# Shaping an antibody interface against a ParE-like toxin

The target is a bacterial ParE-like toxin domain-containing protein.

Target sequence: MNYRLRSYTLPSFWDAYRRLPERVKQQARESYEYFLSDPRHPSLDFKRVGQRRPVYSVRVNIDYRALGVLDSGEIVWFWIGPHDEYDRLLRRN

Starting antibody Fv, with its heavy chain (HC) and light chain (LC) each numbered sequentially: VH: QVQLQESGPGLVKPSQTLSLTCSFSGFSLSTSAYAVGWIRQPSGKGLEWLAHIDYDDDTDYNPSLKSRLTISKDTSKNQVSLKITSVTAADTAVYFCARDQIYLSGIDSWGQGTLVTVSS VL: DIQMTQSTSSLSASVGDRVTITCRASQSIKNDLNWYQQKPGKAVKLLIKWASKLQSGVPSRFSGSGSGTDYTLTISSLQQEDFATYFCQQDYNLPLTFGQGTKLEIK

The predicted pose of the binder on its target:
């Protein structure tokens, strides 16, 4: 059974994406394909990380993450980047 | 292409209510990423954050002014409004409408500001 | 409220100079510090967020640094268009608060 969560991106996501190393861009595209197929795919580690707001993370690789906010059955991706920026954004959210 | 424009009365008499409207384009408050808010600057002075409202109708107000402020939005018109009650000469300032990135931080787009003078 | 202090209200400099503007928070703000540029007749411009992250379209001569309570904005080689007022702003707690501004003037 295929499970799918509707997914949108903000301009801020693409601003961050453009700054990624090319190998990480490729890995991000692969992660997105896994997410479209099944958000529960083990390699994604898709989970809520926001304490105050419904912010969710996926793993792109060991050093890179993406963040989205879940609202009304949809996920809106707003950022992708290295783990040090990720830790900062988790403290904010 | 993101733009914000303030509209206000220019001149308001003491004790009256100041009403401001921000019209914006290039983004929507129907998404979960942004808030629109108000910052003011009295002549020759610093910036003072007043309030903002997000897509989910969450509002935050500067506590020093909270009893006099009301922020509201009309998402279909891409407008955010601010009311300040019981104005005095201390409310004379340039008023800026601005967009705040809720999750990433930063007031990343500002209007050019509108001067409001409170005078008898 | 977190108070933001820019101890220098006005600073005179020449084109080509290296300029440093300082900002101090009344408590640690963990790099939740933004810098803005204000020129008469123009919209305020976000230059730097998170203390050091340069925003798209901002010239590379601008940089930010600092941690805890003490932060700086540096312009490595001042250009004619950089004469403006610069504000720091903390984004750690509400209410959002700004420094008083540092006006950078032509010498």

Every structure and binding effect described here comes from computation, not measurement.

## HC CDR3 and the light-chain loops

The first design makes the replacement HC L104S in CDR3, and it ranks worse than the start. Neither antibody settles into a reliable position on the target, so contacts cannot explain the difference. Serine offers much less nonpolar surface than leucine, which may matter here. The starting sequence remains the working design.

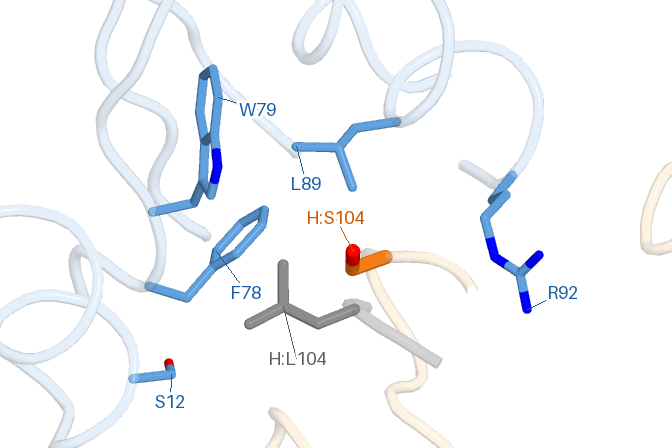
HC L104S, with the old side chain in gray, the new one in orange, and target S12, F78, W79, L89 and R92 in blue. Only one of the repeated predictions is pictured each time, with dashes for its possible hydrogen bonds; only those that persist from model to model count as bonds in the text.

Pairing HC Y103K in CDR3 with LC D32Y in CDR1 gives a predicted loss. One replacement trades an aromatic ring for a positive charge, and the other trades a negative charge for a ring. The modelled complex is still uncertain, and either could be responsible.

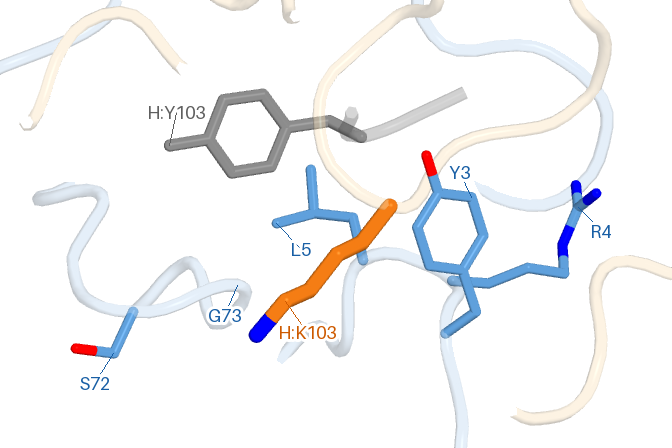
HC Y103K near target Y3, R4, L5, S72 and G73, with the old binder laid onto the new pose.

LC D91N, in CDR3, is computed to be unfavorable. Asparagine is close to aspartate in size but has no charge, which suggests that the charge is useful. Without a trustworthy placement, no partner on the target can be assigned to it.

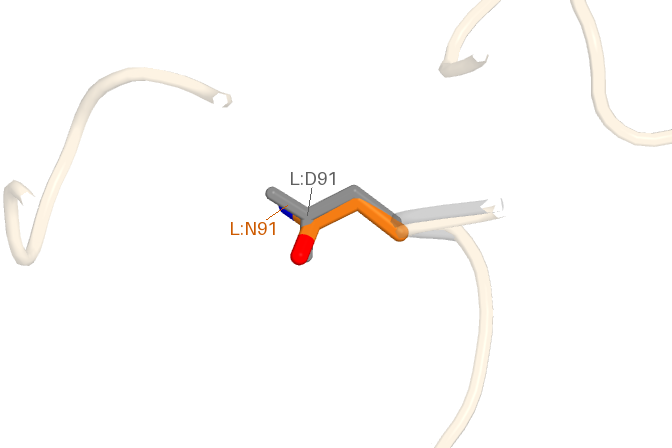
LC D91N, with the old binder laid onto the new pose and no target residue close enough to draw.

The design with LC W50Y/D91I, spanning CDR2 and CDR3, is expected to be a weaker binder. It shrinks a large aromatic side chain and removes the same negative charge as before. The structure is too uncertain to separate those effects.

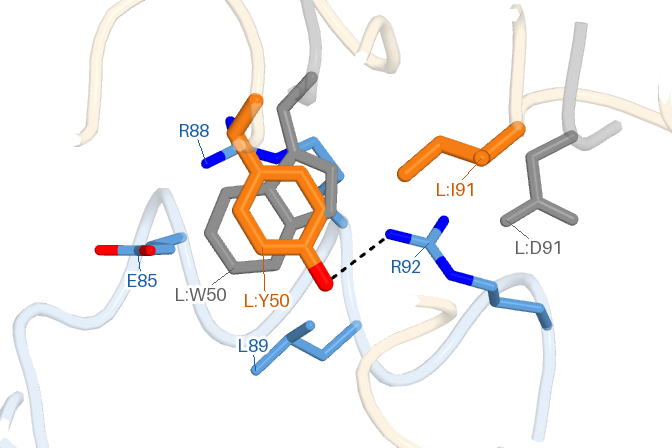
LC W50Y/D91I alongside target E85, R88, L89 and R92.

Back in CDR3 of the heavy chain, HC I102W ranks worse. Both residues are hydrophobic, so the broad tryptophan ring may simply suit this position less well than compact, branched isoleucine. There are no dependable contacts to check that against.

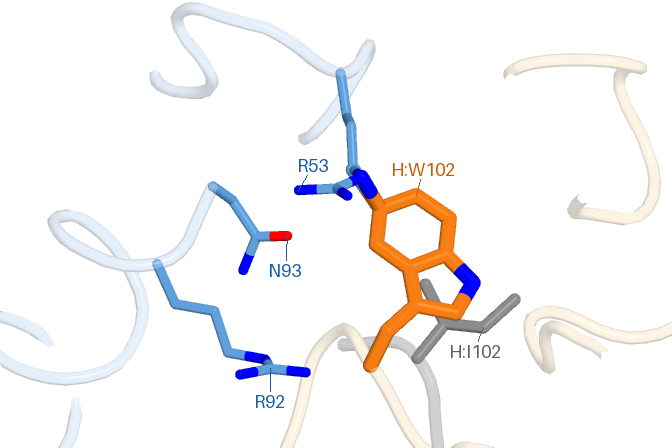
HC I102W beside target R53, R92 and N93.

HC I102K puts a flexible, positively charged side chain at the same position, and the result is a predicted loss. The placement again stays unresolved. With isoleucine preferred over both alternatives, a modest nonpolar side chain looks like a reasonable fit.

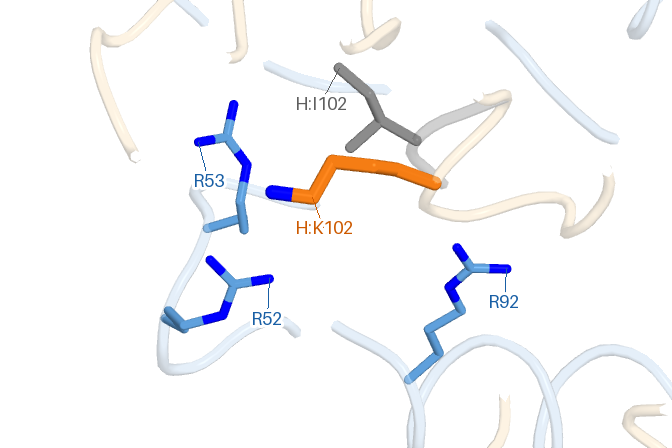
HC I102K beside target R52, R53 and R92.

Combining HC Y103E with LC W50V is computed to be unfavorable. Both replacements remove aromatic rings, though there is no reliable geometry to show what those rings touch. Every design so far that alters either residue ranks worse, but always with a second replacement present. The working design is still the start.

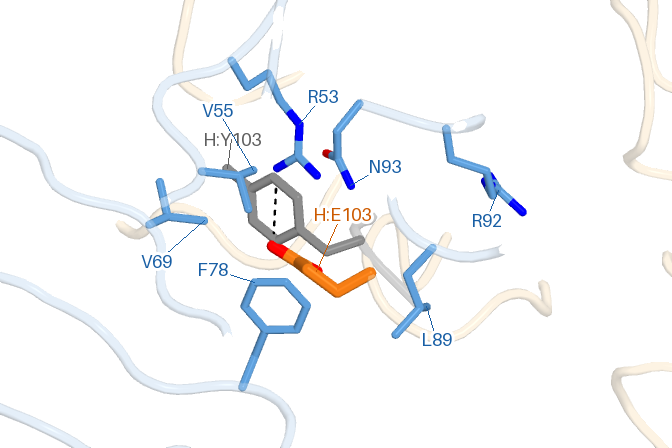
HC Y103E among target R53, V55, V69, F78, L89, R92 and N93.

## HC CDR1 and the target's acidic patch

HC S32R, in CDR1, brings a large predicted gain. The serine version has no dependable placement, whereas the arginine version takes up a defined one. HC R32 rests against target D71 and forms salt bridges with target D71 and E74, both strand residues.

Serine is short and neutral, while arginine carries a positive charge at the end of a long arm. Reaching this acidic patch plausibly helps anchor the whole antibody. HC S32R joins the working design.

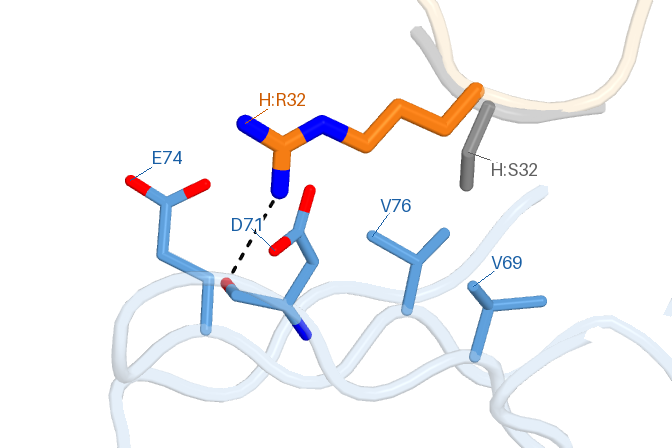
HC S32R with target V69, D71, E74 and V76.

## HC CDR3 and the target's helices

Adding HC Q101H in CDR3 leaves the ranking about the same. The glutamine only grazes target S12, while the histidine hydrogen-bonds to it and lies against target F78. These contacts look attractive but yield no clear predicted benefit, so the working design keeps its glutamine.

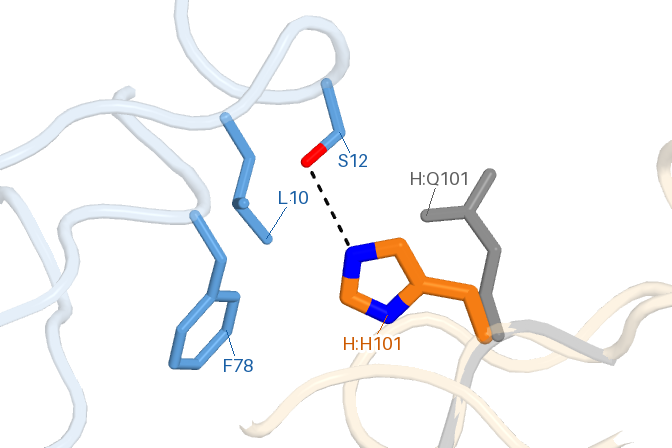
HC Q101H with target L10, S12 and F78.

Further along the loop, HC S105F ranks worse than the working design. Serine makes only faint contact with target R92, and phenylalanine presses its ring against that residue. Elsewhere, a backbone hydrogen bond between LC N31 and target R88 disappears. In this setting, making room for the ring may disturb the light chain's fit along the same helix. The replacement is set aside.

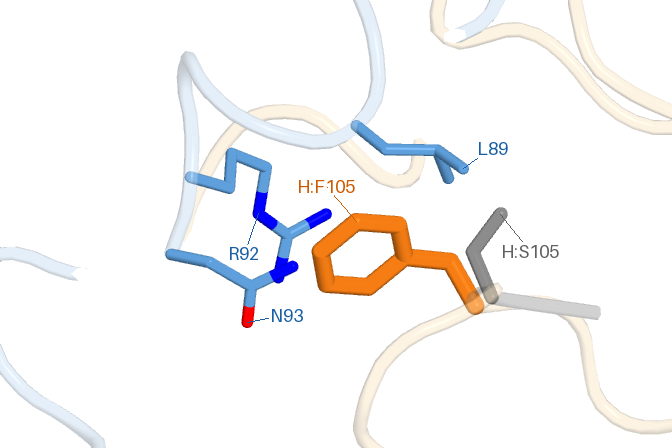
HC S105F with target L89, R92 and N93.

## Charged contacts in the CDR2 loops and LC CDR3

LC K53T/D91N, in CDR2 and CDR3, is expected to give a weaker binder. LC K53 lies against target E85 and forms a salt bridge with it, while also sitting near the like charge of target R19. Threonine scarcely reaches either. LC D91 has a salt bridge and a backbone hydrogen bond to target R92, which asparagine merely brushes.

LC W50 gains contact with target R92, but backbone hydrogen bonds are lost from HC Y103 to target N93 and from LC K30 and N31 to target R88. The earlier result for LC D91N alone makes it a plausible contributor, although the threonine's share is unknown. Neither replacement is kept.

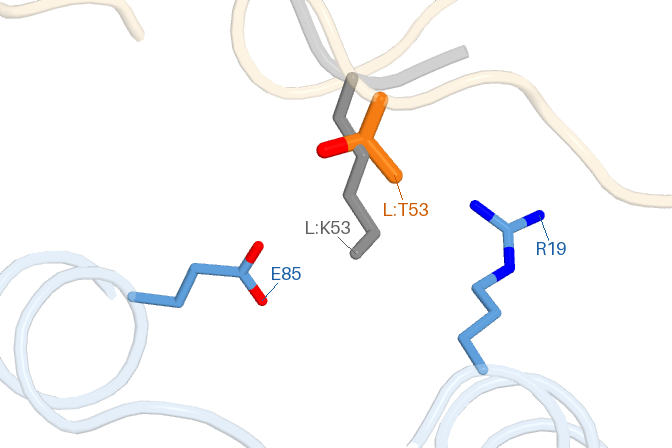
LC K53T with target R19 and E85.

The next design changes both CDR2 loops, with HC D54T and LC K53L, and shows a predicted gain. HC D54 forms a salt bridge with target R53, which threonine exchanges for a hydrogen bond. Its neighbors also engage this basic target loop: HC Y55 settles against R53, HC D56 forms a salt bridge with R53, and HC D58 forms one with R52.

On the light chain, leucine gives up the lysine's salt bridge to target E85 and rests against target R19, with no charge to repel it. Backbone hydrogen bonds from LC N31, L54 and D91 to target R88, R19 and R92, respectively, drop out. Reorganized charge pairing and reduced repulsion may together outweigh these losses, but neither replacement can be credited alone. Both enter the working design.

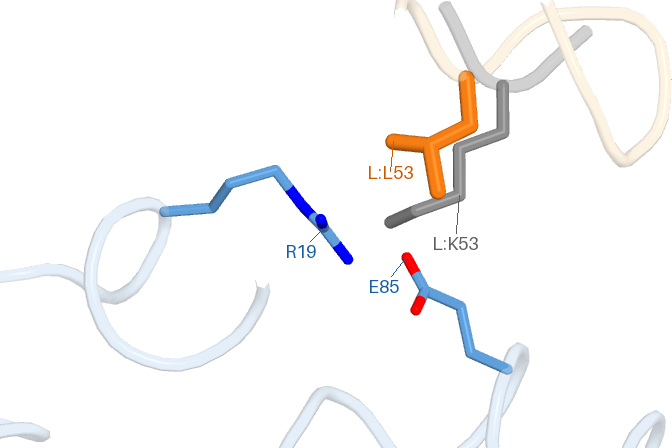
LC K53L with target R19 and E85.

## Around target F78 and the C-terminal helix

HC Q101H in CDR3, together with LC N31G in CDR1, ranks better. In the current working design, HC Q101 already hydrogen-bonds to target S12. Histidine preserves that bond and adds contact with target F78. LC N31 has no persistent contact by this point, and the glycine just skims target R88.

The backbone hydrogen bond from LC D91 to target R92 returns. Meanwhile, HC A33 loses contact with target L10, HC T54 loses its hydrogen bond to target R53, and HC Y103 loses its backbone bond to target N93. Since histidine alone made little difference earlier, glycine's backbone freedom may be helping, but the surrounding sequence has changed too. Both replacements are carried forward.

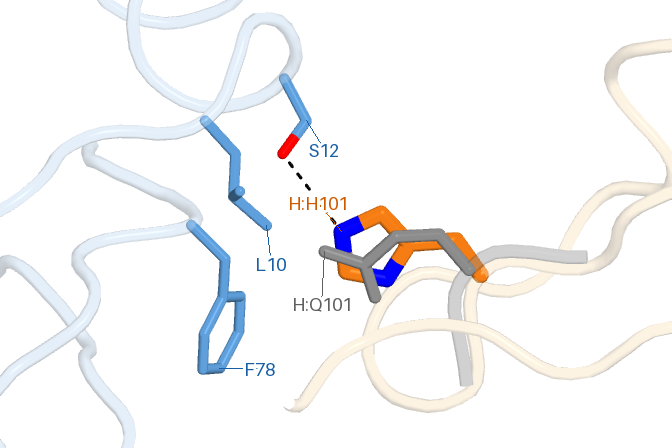
HC Q101H in this design, with target L10, S12 and F78.

HC S105F/G106I, at adjacent CDR3 positions, is computed to be favorable. Where serine hardly meets target R92, phenylalanine now nestles against target L89, R92 and N93. HC Y103 regains its backbone hydrogen bond to target N93, and LC K30 comes to rest against target R91. On the other hand, HC Y55 loses contact with target R53, and the framework residue LC K49 sits near the like charge of target R19.

Neither glycine nor isoleucine at HC 106 makes lasting contact with the target. Isoleucine may restrict the loop so that the ring sits better than it does with HC S105F alone, or the replacements adopted in between may make the difference. Either way, the same phenylalanine appears to depend on its surroundings. The pair joins the working design.

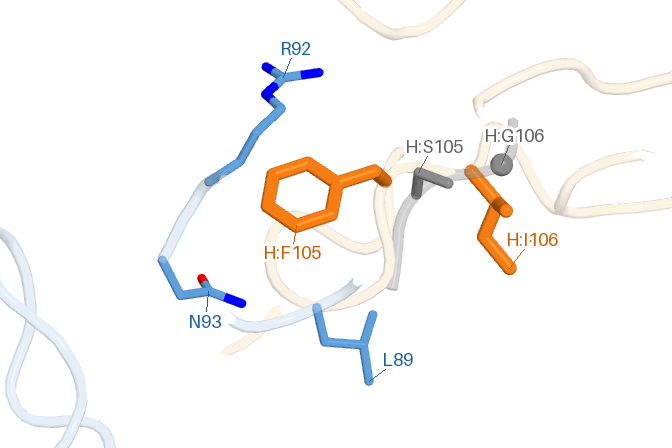
HC S105F/G106I with target L89, R92 and N93.

With LC W50S in CDR2, the design ranks far worse. Tryptophan spreads across target E85, R88 and L89 on the helix, whereas serine offers only a hydrogen bond to R88. HC F105 also loses contact with target L89, and LC K30 and G31 lose their backbone hydrogen bonds to target R88. The broad ring seems both to cover the helix and to support neighboring contacts, which a small polar group would struggle to do. The working design keeps its tryptophan.

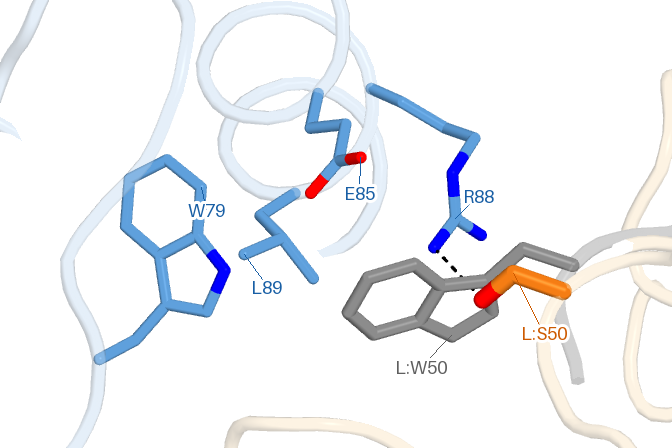
LC W50S with target W79, E85, R88 and L89.

## The interface as a whole

The best design in the series carries HC S32R/D54T/Q101H/S105F/G106I and LC N31G/K53L. It ranks far better than the start, and its interface is predicted with confidence.

Final sequence: VH: QVQLQESGPGLVKPSQTLSLTCSFSGFSLSTRAYAVGWIRQPSGKGLEWLAHITYDDDTDYNPSLKSRLTISKDTSKNQVSLKITSVTAADTAVYFCARDHIYLFIIDSWGQGTLVTVSS VL: DIQMTQSTSSLSASVGDRVTITCRASQSIKGDLNWYQQKPGKAVKLLIKWASLLQSGVPSRFSGSGSGTDYTLTISSLQQEDFATYFCQQDYNLPLTFGQGTKLEIK

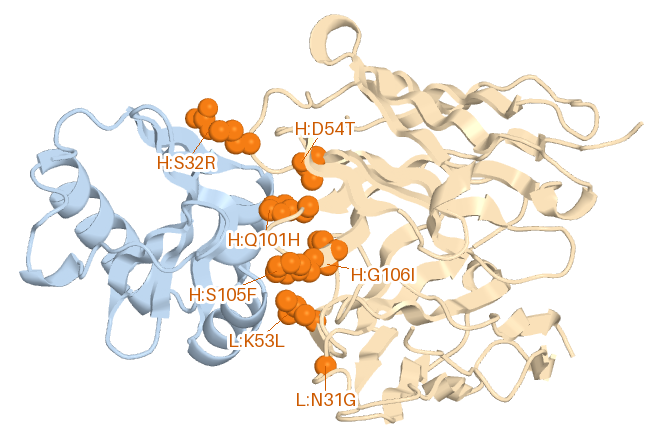
The final complex, with the target in pale blue, the binder in pale orange, and side chains that differ from the start as orange spheres.

The predictions favor an aromatic and nonpolar center. HC Y103 lies against target R53, V55, V69 and F78, and HC L104 against target F78, W79 and L89. HC H101 adds a polar ring that meets target S12 and F78, while compact HC I102 rests on target R53. The target's C-terminal helix takes large rings at LC W50 and, in the design that also has HC I106, at HC F105.

Around that center, they favor complementary charges. A long positive side chain at HC 32 meets target D71 and, in the final model, keeps its salt bridge to E74. Acidic residues answer the target's arginines: HC D56 and D58 at the R52/R53 loop, LC D32 at R88 and R91, and LC D91 at R92. Uncharged LC L53 beside target R19 and small LC G31 beside target R88 also belong to the favored set, though each is tested only in a pair.

The predictions argue against shrinking LC W50 or HC L104 to serine, neutralizing LC D91, or putting tryptophan or lysine at HC 102. Apart from LC W50, those warnings rest largely on designs with uncertain structures. Overall, they favor a binder that covers the target's nonpolar surface, pairs with the charges around it, and adds bulk only where the surrounding loops can accommodate it.